The target was the toxin YoeB from the Parcubacteria group.

Target sequence: MLIIYPSKKFEKSYKQLPKQIKIKAKQKDLIFRENPFDSRLKTHKLKGELKECYAYSVDYSYRVLFHFINRKTVLYLDIGTHRIYQ

Starting nanobody, numbered sequentially along the chain: QVQLQESGGGLVQAGGSLRLTCALSERNDDINRLGWFRQPPGKEREFVASLLEIIGSTHYTDSVKGRFTISRDNAENTLYLQMNSLKTEDTAVYYCAATKKWSLSERSDVDYWGQGTQVTVSS

Co-folded model of the target and the binder:
């Protein structure tokens, strides 16, 4: 089980999400805590300025941006449409 | 609103060093990246370096890698640019920059600018 730390930015962005996206995000968070590379998440490493970061899919449009602090500990940076890191 | 105040510019000979300082007037939890841009004579403002606030990772334009170091002092709420092995091509007005975006590589990414400080590198 991963230990997840939400950043202040993540918490602020999460509060502004539509209710249906919050429900999906909670479901994907449970999958992520068990296996961050589960195929349902489509987890991928980012490039360029965010090469220390990853993203996984909540749904077709929404993503969680995160950073591995270590093998068991993750920092959630942001949540929103995939535009947040483009 | 956060305001950015640069200092530390001046005249320096090629091969020399200079340290720029940017004082931030307040903390702003919405700022994700801080950075430095520069405007050489007769050219447009261009990206130099950035720092991702929350994890401290850095990114540099190719022409300054290995010579310039961006750093952050959270206690003093300041951003630094240490410039070593300066070249005449580094002559420019240097600007502190901040953004609410996760990327800071183009002028259009910038939400807050400083007023600039002149760096002149003579041969």
């Amino acid at each position: 089980m991963l230990i997840i730390y939400p950043s202040k930015k993540f918490e602020k962005s999460y509060k502004q999400l539509p209710k249906q996206i919050k429900i999906k995000a909670k479901q994907k968070d449970l999958i992520f805590r068990e296996n961050p590379f589960d195929s349902r998440l489509k987890t991928h490493k980012l490039k360029g300025e965010l090469k220390e970061c990853y993203a996984y899919s909540v749904d077709y449009s929404y993503r969680v941006l995160f950073h591995f602090i270590n093998r068991k500990t993750v920092l959630y940076l942001d949540i929103g449409t995939h535009r947040i890191y483009q | 609103q956060v305001q950015l105040q640069e200092s530390g510019g001046g005249l320096v000979q090629a091969g020399g060093s200079l340290r720029l300082t940017c004082a931030l007037s307040e903390r702003n939890d919405d700022i994700n990246r801080l950075g430095w841009f520069r405007q050489p004579p007769g050219k447009e403002r261009e990206f130099v370096a950035s720092l991702l606030e929350i994890i401290g990772s850095t990114h540099y334009t190719d022409s300054v890698k290995g010579r310039f170091t961006i750093s952050r002092d959270n206690a003093e709420n300041t951003l630094y640019l240490q410039m070593n092995s300066l070249k005449t091509e580094d002559t420019a007005v240097y600007y502190c920059a901040a953004t609410k975006k996760w990327s800071l590589s183009e002028r259009s990414d910038v939400d807050y600018w400083g007023q600039g400080t002149q760096v002149t590198v003579s041969s």

All structures and changes in binding described here came from computation, and none was checked by experiment.

## Variant 1: positions 33 and 105

Mutating the nanobody's Arg33 to Trp in CDR1 and Ser105 to Trp in CDR3 was predicted to weaken binding greatly. In the starting design, Arg33 lay against Glu49, in a loop of the target, and hydrogen-bonded to its backbone, while Ser105 only grazed the same glutamate. The variant gave no reliable model of the complex. Two bulky rings may have crowded that loop, or the arginine may have been missed. The starting design remained the running best.

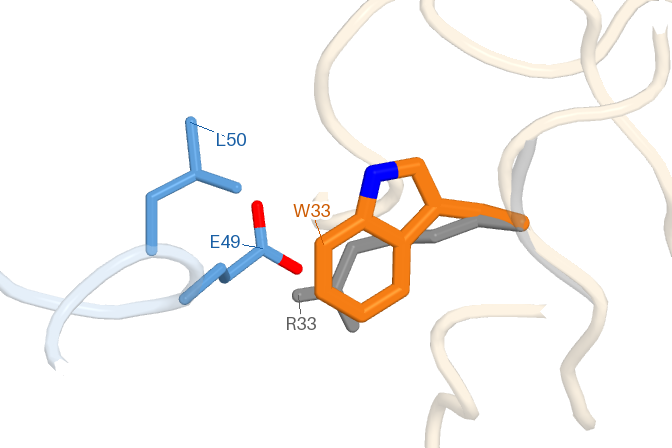
Arg33 to Trp near target Glu49 and Leu50, with the variant laid onto the earlier pose, the old side chain in gray, the new one in orange and target residues in blue. The close-ups each come from a single predicted structure, whose polar contacts are dashed; the text goes by what most predictions agree on, which may be fewer bonds.

## Variant 2: positions 32 and 105

Asn32 to Ser in CDR1, together with Ser105 to Leu, left predicted binding about the same. Asn32 had hardly reached Lys9 on a target helix, whereas the serine hydrogen-bonded to it, and Leu105 packed against target Glu49. The backbones of the nanobody's Asp30 and Lys100 also gained hydrogen bonds to Lys9, and its Arg33 formed a salt bridge with Glu49. Exposed polar contacts compete with water, which may explain why these brought no clear gain. Neither mutation was kept.

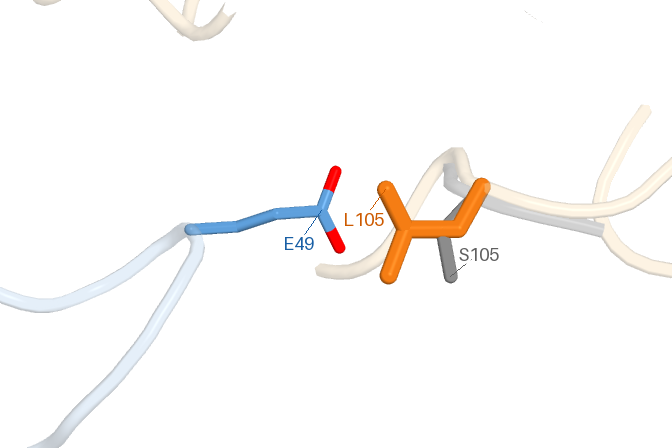
Ser105 to Leu beside target Glu49.

## Variant 3: position 57

Ser57 to Tyr, in CDR2, was predicted to weaken binding sharply. The serine had rested against target Glu52, and the tyrosine covered both that residue and its neighbour Lys51. Meanwhile, a hydrogen bond to target Glu49 passed from the nanobody's Ser103 to Ser105. These contacts do not explain so large a loss, though a big ring may sit poorly against this charged loop. The serine stayed.

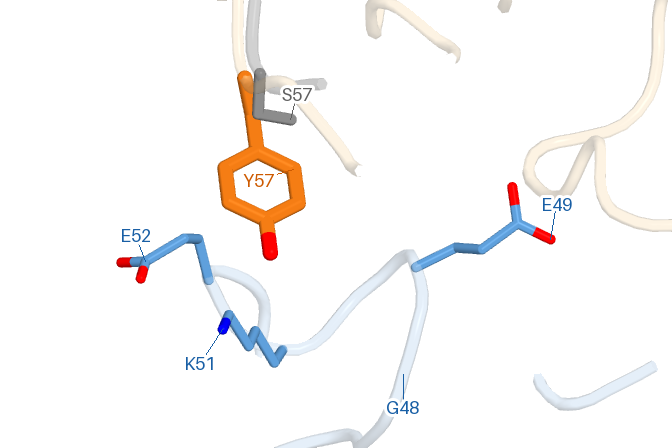
Ser57 to Tyr with target Gly48, Glu49, Lys51 and Glu52.

## Variant 4: positions 33 and 57

A large predicted weakening of binding followed Arg33 to Lys combined with Ser57 to Phe. No dependable pose emerged to show what became of the contacts with target Glu49 and Glu52. Lysine keeps arginine's charge but lacks its flat guanidinium group, which can pack and donate hydrogen bonds at once. Phenylalanine also resembles the tyrosine that had just fared badly at position 57, so either mutation could have been responsible. Both were dropped.

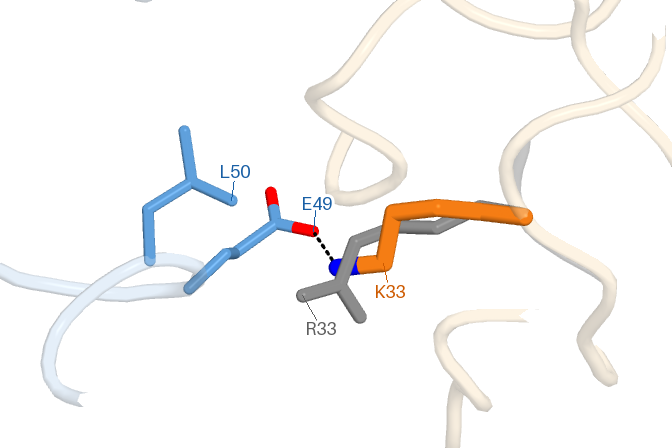
Arg33 to Lys near target Glu49 and Leu50.

## Variant 5: positions 55 and 59

Two CDR2 mutations, Ile55 to Gln and His59 to Gly, were together predicted to weaken binding severely. Ile55 had packed against His67 on a target strand, and His59 against target Glu49. The variant could not be placed on the target with confidence. One mutation made a hydrophobic contact residue polar and the other removed a side chain entirely, so CDR2 plausibly lost support in both places. The running best was unchanged.

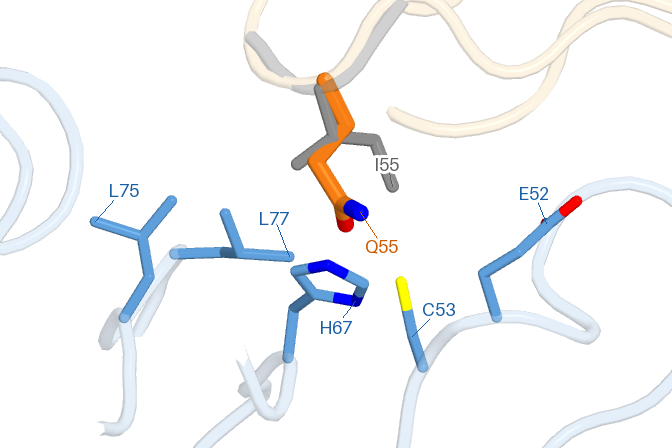
Ile55 to Gln, laid onto the earlier pose, with target Glu52, Cys53, His67, Leu75 and Leu77.

## Variant 6: positions 50 and 52

With Ser50 to Glu and Leu52 to Lys, both in CDR2, binding was predicted to weaken substantially. The original residues made only light contact, Ser50 with target Glu49 and Leu52 with target Leu50 and Cys53. The variant's pose was too uncertain to read. A new carboxylate could have repelled Glu49, and a lysine would be a poor partner for the nonpolar target residues beside it. Neither was carried forward.

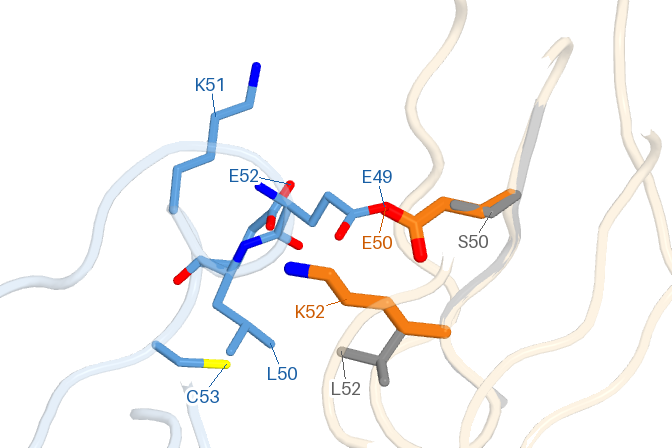
Leu52 to Lys and Ser50 to Glu, laid onto the earlier pose, beside the target stretch from Glu49 to Cys53.

## Variant 7: positions 55 and 105

Pairing Ile55 to Ser with Ser105 to Tyr was predicted to weaken binding by a wide margin. There was no trustworthy model of the complex. Serine probably could not reproduce the isoleucine's packing on target His67, and tyrosine may have been too large beside target Glu49. Polar residues at 55 and aromatic residues at 105 had each now appeared in two poor variants, although never alone. The starting design still stood.

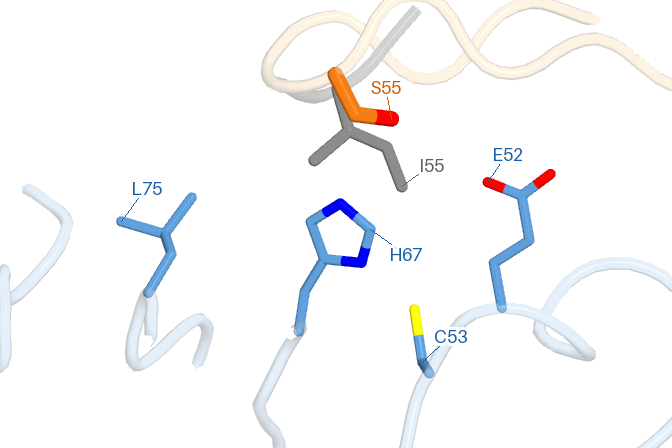
Ile55 to Ser with target Glu52, Cys53, His67 and Leu75.

## Variant 8: positions 32 and 33

The adjacent CDR1 mutations Asn32 to Leu and Arg33 to Ala were predicted to weaken binding markedly, and no convincing pose was found. Asn32 had offered target Lys9 very little, whereas alanine could replace neither the hydrogen bond nor the packing of Arg33 at target Glu49. That made the missing arginine the likelier cause, though the pair could not prove it. The variant was set aside.

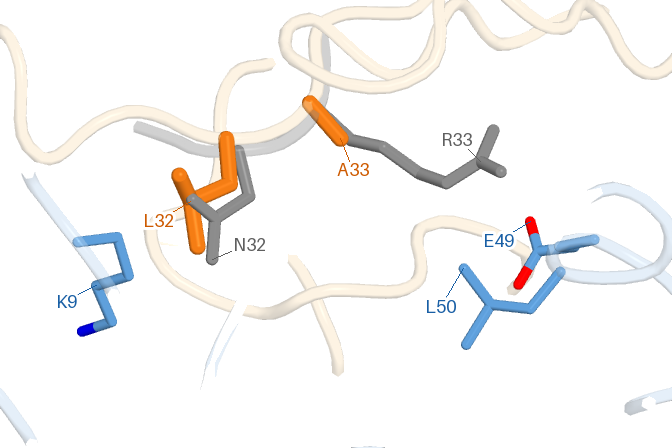
Arg33 to Ala and Asn32 to Leu, laid onto the earlier pose, with target Lys9, Glu49 and Leu50.

## Variant 9: positions 32 and 103

Asn32 to Gln, with Ser103 to Asp in CDR3, produced a steep predicted weakening of binding. Ser103 had hydrogen-bonded to target Glu49, and Asn32 had only brushed target Lys9. The new complex could not be modelled reliably. Glutamine is a mild change from asparagine, but the aspartate would have put a negative charge next to Glu49, making repulsion a reasonable guess. Both mutations were discarded.

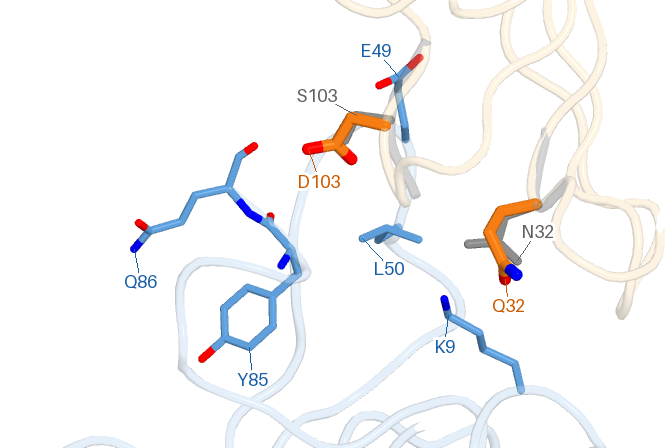
Ser103 to Asp and Asn32 to Gln, laid onto the earlier pose, with target Lys9, Glu49, Leu50, Tyr85 and Gln86.

## Variant 10: positions 101 and 106

Lys101 to Arg and Glu106 to Arg, both in CDR3, were predicted to strengthen binding. Neither original residue had a steady contact with the target. Arg106 still had none, and Arg101 just reached Gln86, the target's last residue.

More changed around target Glu49, which gained a salt bridge from the nanobody's Arg33 and hydrogen bonds from Ser50 and Ser105, while losing the one from Ser103. A more positive CDR3 may have suited this acidic spot, but the two mutations could not be credited separately. The variant became the running best.

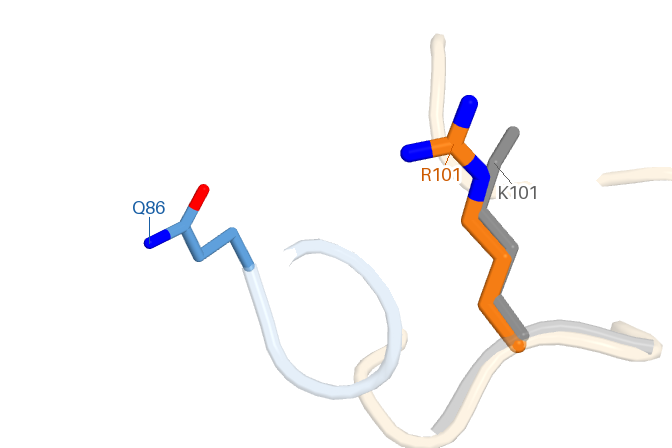
Lys101 to Arg beside target Gln86.

## Variant 11: position 103

Ser103 to Val was predicted to strengthen binding further. In the running best, this serine no longer hydrogen-bonded to target Glu49 and only skimmed Glu49, Leu50 and Tyr85. Valine packed against Glu49 and Leu50, and the backbone of the nanobody's Thr58 gained a hydrogen bond to target Lys51. A small branched hydrocarbon probably suited the surface of Leu50 better than an underused hydroxyl did. Val103 was carried forward.

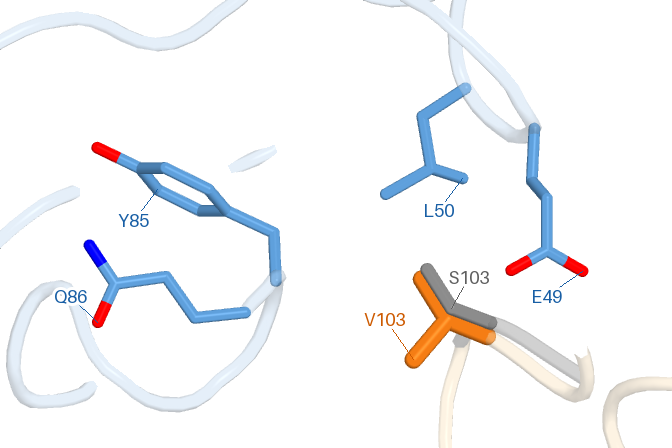
Ser103 to Val among target Glu49, Leu50, Tyr85 and Gln86.

## Variant 12: position 29

Changing Asp29 to Gln in CDR1 made no appreciable difference to predicted binding. The aspartate had packed against Lys8 on the target helix and formed a salt bridge with it. Glutamine kept the packing and substituted a hydrogen bond, which suggested that a neutral polar partner served this lysine about as well as a charged one. The running best retained Asp29.

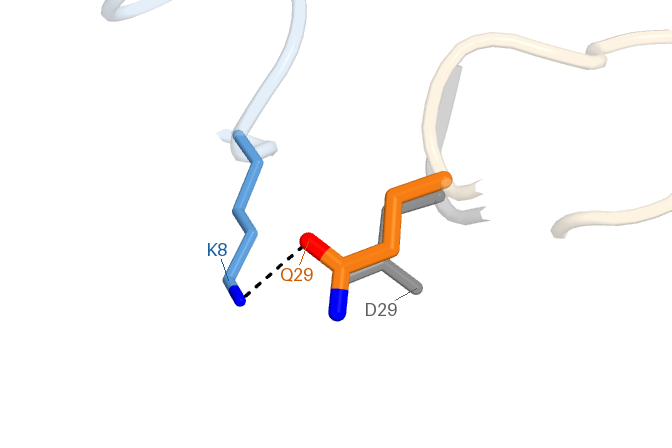
Asp29 to Gln beside target Lys8.

## Variant 13: position 32

On its own, Asn32 to Leu was predicted to strengthen binding. The asparagine had no lasting target contact in the running best, while leucine packed against target Lys9. A lysine has a long hydrocarbon stem beneath its charge, and the leucine probably took advantage of it. This mutation had also been part of variant 8, so its effect here pointed further toward Arg33 to Ala as the trouble there, although the background had since changed. Leu32 joined the running best.

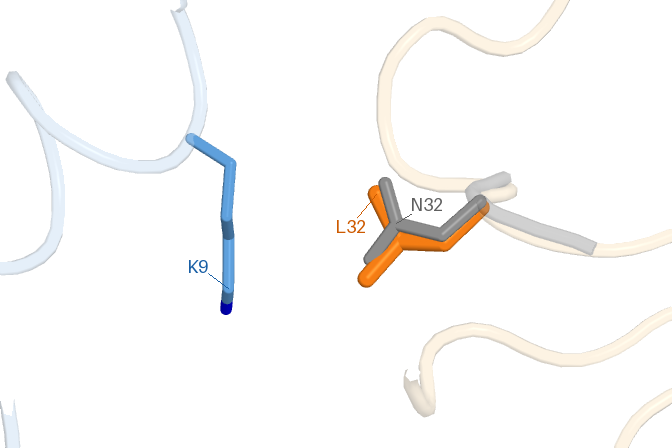
Asn32 to Leu beside target Lys9.

## Variant 14: positions 52 and 109

Binding was predicted to strengthen with Leu52 to Met in CDR2 and Asp109 to Asn in CDR3. Leu52 had grazed target Leu50, and methionine made similarly light contact with Glu49, Leu50 and Cys53. Asp109 had sat close to the like charge of target Glu49, whereas asparagine hydrogen-bonded to the backbone of target Gln86.

The hydrogen bond from the nanobody's Ser50 to Glu49, which had lapsed, returned, and Val103 stopped packing on that glutamate. Relief of charge repulsion was an attractive explanation for the gain, but neither mutation was tried alone. Both were kept.

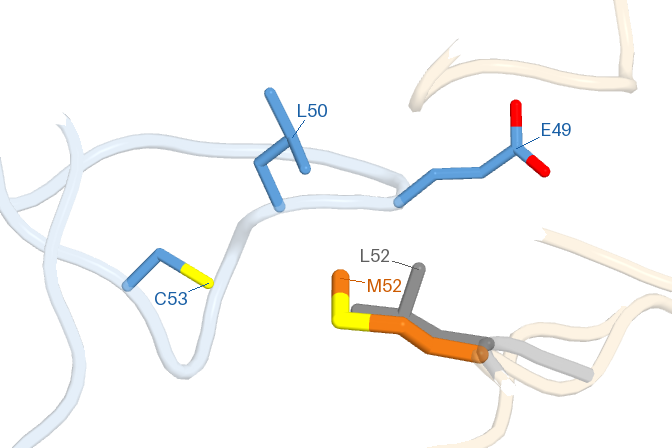
Leu52 to Met near target Glu49, Leu50 and Cys53.

## Variant 15: position 102

Trp102 to Val, in CDR3, was predicted to weaken binding drastically. The tryptophan had packed against target Lys9, Leu50, Leu65, Leu77 and Asp78, and hydrogen-bonded to Asp78. Valine reached only Leu50 and Leu65, and the nanobody's Ile54 also lost its packing on Leu77. Hydrophobic character alone was apparently insufficient at a site that used both the breadth of the indole ring and its NH donor. Trp102 stayed.

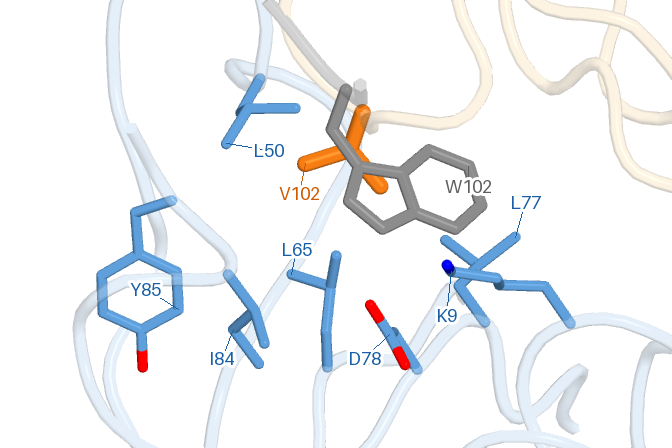
Trp102 to Val with target Lys9, Leu50, Leu65, Leu77, Asp78, Ile84 and Tyr85.

## Variant 16: position 101

Reverting Arg101 to Lys left predicted binding essentially unchanged. The arginine had by now formed a hydrogen bond to the backbone of target Gln86, which the lysine only brushed. That bond therefore seemed to add little. The result also hinted that Glu106 to Arg had mattered more in variant 10, though other mutations had accumulated in between. The running best kept Arg101.

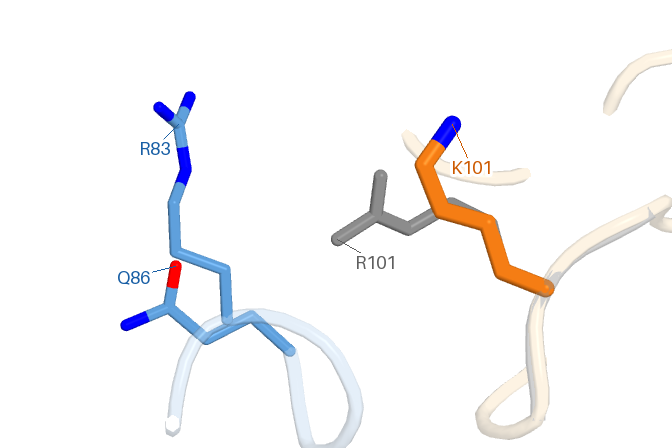
Arg101 to Lys near target Arg83 and Gln86.

## Variant 17: position 50

For Ser50 to Tyr, the prediction was a pronounced weakening of binding. The serine's hydrogen bond to target Glu49 gave way to packing by the tyrosine, and the nanobody's Val103 regained contact with that glutamate. However, Arg33 lost its salt bridge to Glu49, Thr58 its backbone hydrogen bond to target Lys51, and His59 its packing on target Gly48. The ring seemed to disturb the fit along the whole loop. Together with variant 6, this argued for a small residue here, and Ser50 was retained.

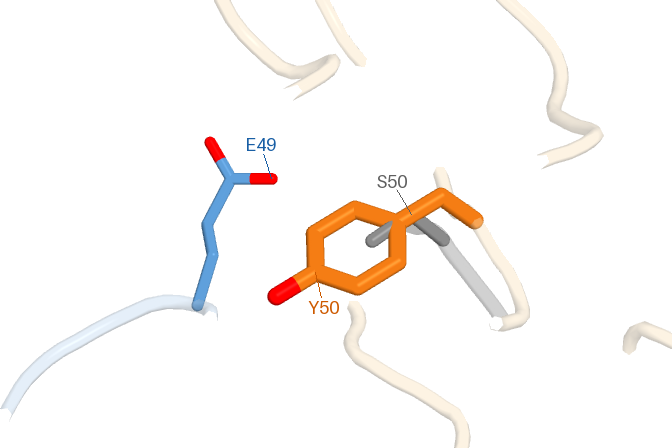
Ser50 to Tyr beside target Glu49.

## Variant 18: positions 30 and 102

Asp30 to Arg in CDR1, combined with Trp102 to Lys, was predicted to weaken binding. Asp30 had formed a salt bridge with target Lys12, and the arginine found no steady partner. Lys102 packed on target Leu50, Leu65 and Asp78, formed a salt bridge with Asp78, and hydrogen-bonded to the backbones of Ile84 and Gln86. It also lost the tryptophan's contacts with Lys9 and Leu77, and came close to the positive charge of target Arg83.

Elsewhere in the nanobody, Leu32 came off Lys9, and Arg101 and Asn109 lost their hydrogen bonds to Gln86, although Arg101 now packed against it. The new polar contacts may explain why the decline was smaller than with Val102, but the cost could not be divided between the two mutations. Neither was kept.

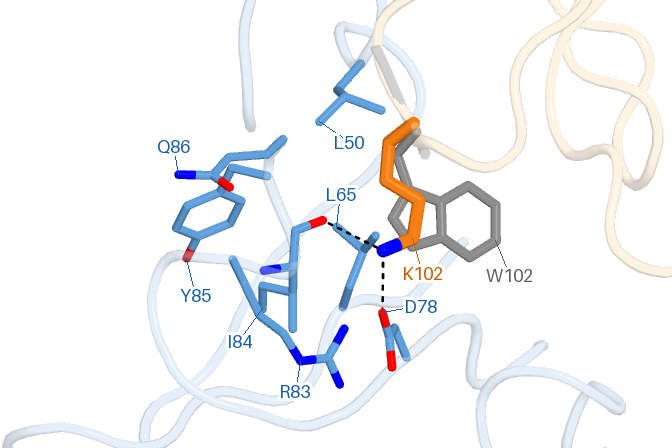
Trp102 to Lys with target Leu50, Leu65, Asp78 and the stretch from Arg83 to Gln86.

## Variant 19: position 30

Asp30 to Glu was predicted to leave binding much as it was. Glutamate preserved the salt bridge with target Lys12, whose flexible side chain presumably accommodated the extra methylene. The running best kept its aspartate.

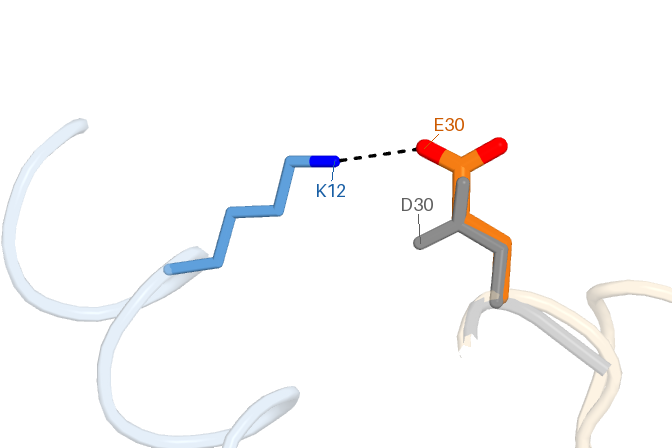
Asp30 to Glu beside target Lys12.

## The final design and what YoeB favors

The best design overall was variant 14, which carried Asn32 to Leu, Leu52 to Met, Lys101 to Arg, Ser103 to Val, Glu106 to Arg and Asp109 to Asn. It was predicted to bind far more strongly than the starting nanobody, and its interface was modelled with confidence.

Final sequence: QVQLQESGGGLVQAGGSLRLTCALSERNDDILRLGWFRQPPGKEREFVASLMEIIGSTHYTDSVKGRFTISRDNAENTLYLQMNSLKTEDTAVYYCAATKRWVLSRRSNVDYWGQGTQVTVSS

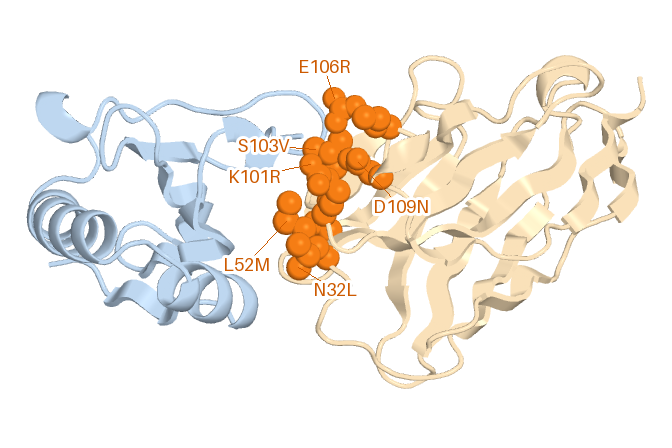
The whole final complex, with the target in pale blue, the nanobody in pale orange and the side chains that differ from the start as orange spheres.

The predictions favored a large aromatic anchor, Trp102, spanning target Leu50, Leu65 and Leu77 and donating a hydrogen bond to Asp78. Around it they favored aliphatic side chains: Val103 on target Leu50, Leu32 on Lys9, Ile54 on Leu75 and Leu77, and Ile55 on His67. Of these, Val103 and Leu32 were each supported by a single mutation.

Target Glu49 was the polar centre of the interface, held by the nanobody's Arg33, Ser50, His59 and Ser105 and the backbone of Leu104. The predictions favored hydrogen-bond donors and positive charge around it, with neutral or basic residues replacing the acids at 106 and 109. At the edges they were more permissive, accepting Asp or Gln at 29 opposite target Lys8, either acid at 30 opposite Lys12, and Arg or Lys at 101 near Gln86.

They argued most clearly against shrinking Trp102 and against aromatic rings at 50 or 57. On the less certain evidence of paired mutations, they also disfavored replacing Arg33, making Ile55 polar, and placing a ring at 105, a lysine at 52 or a new acid near target Glu49.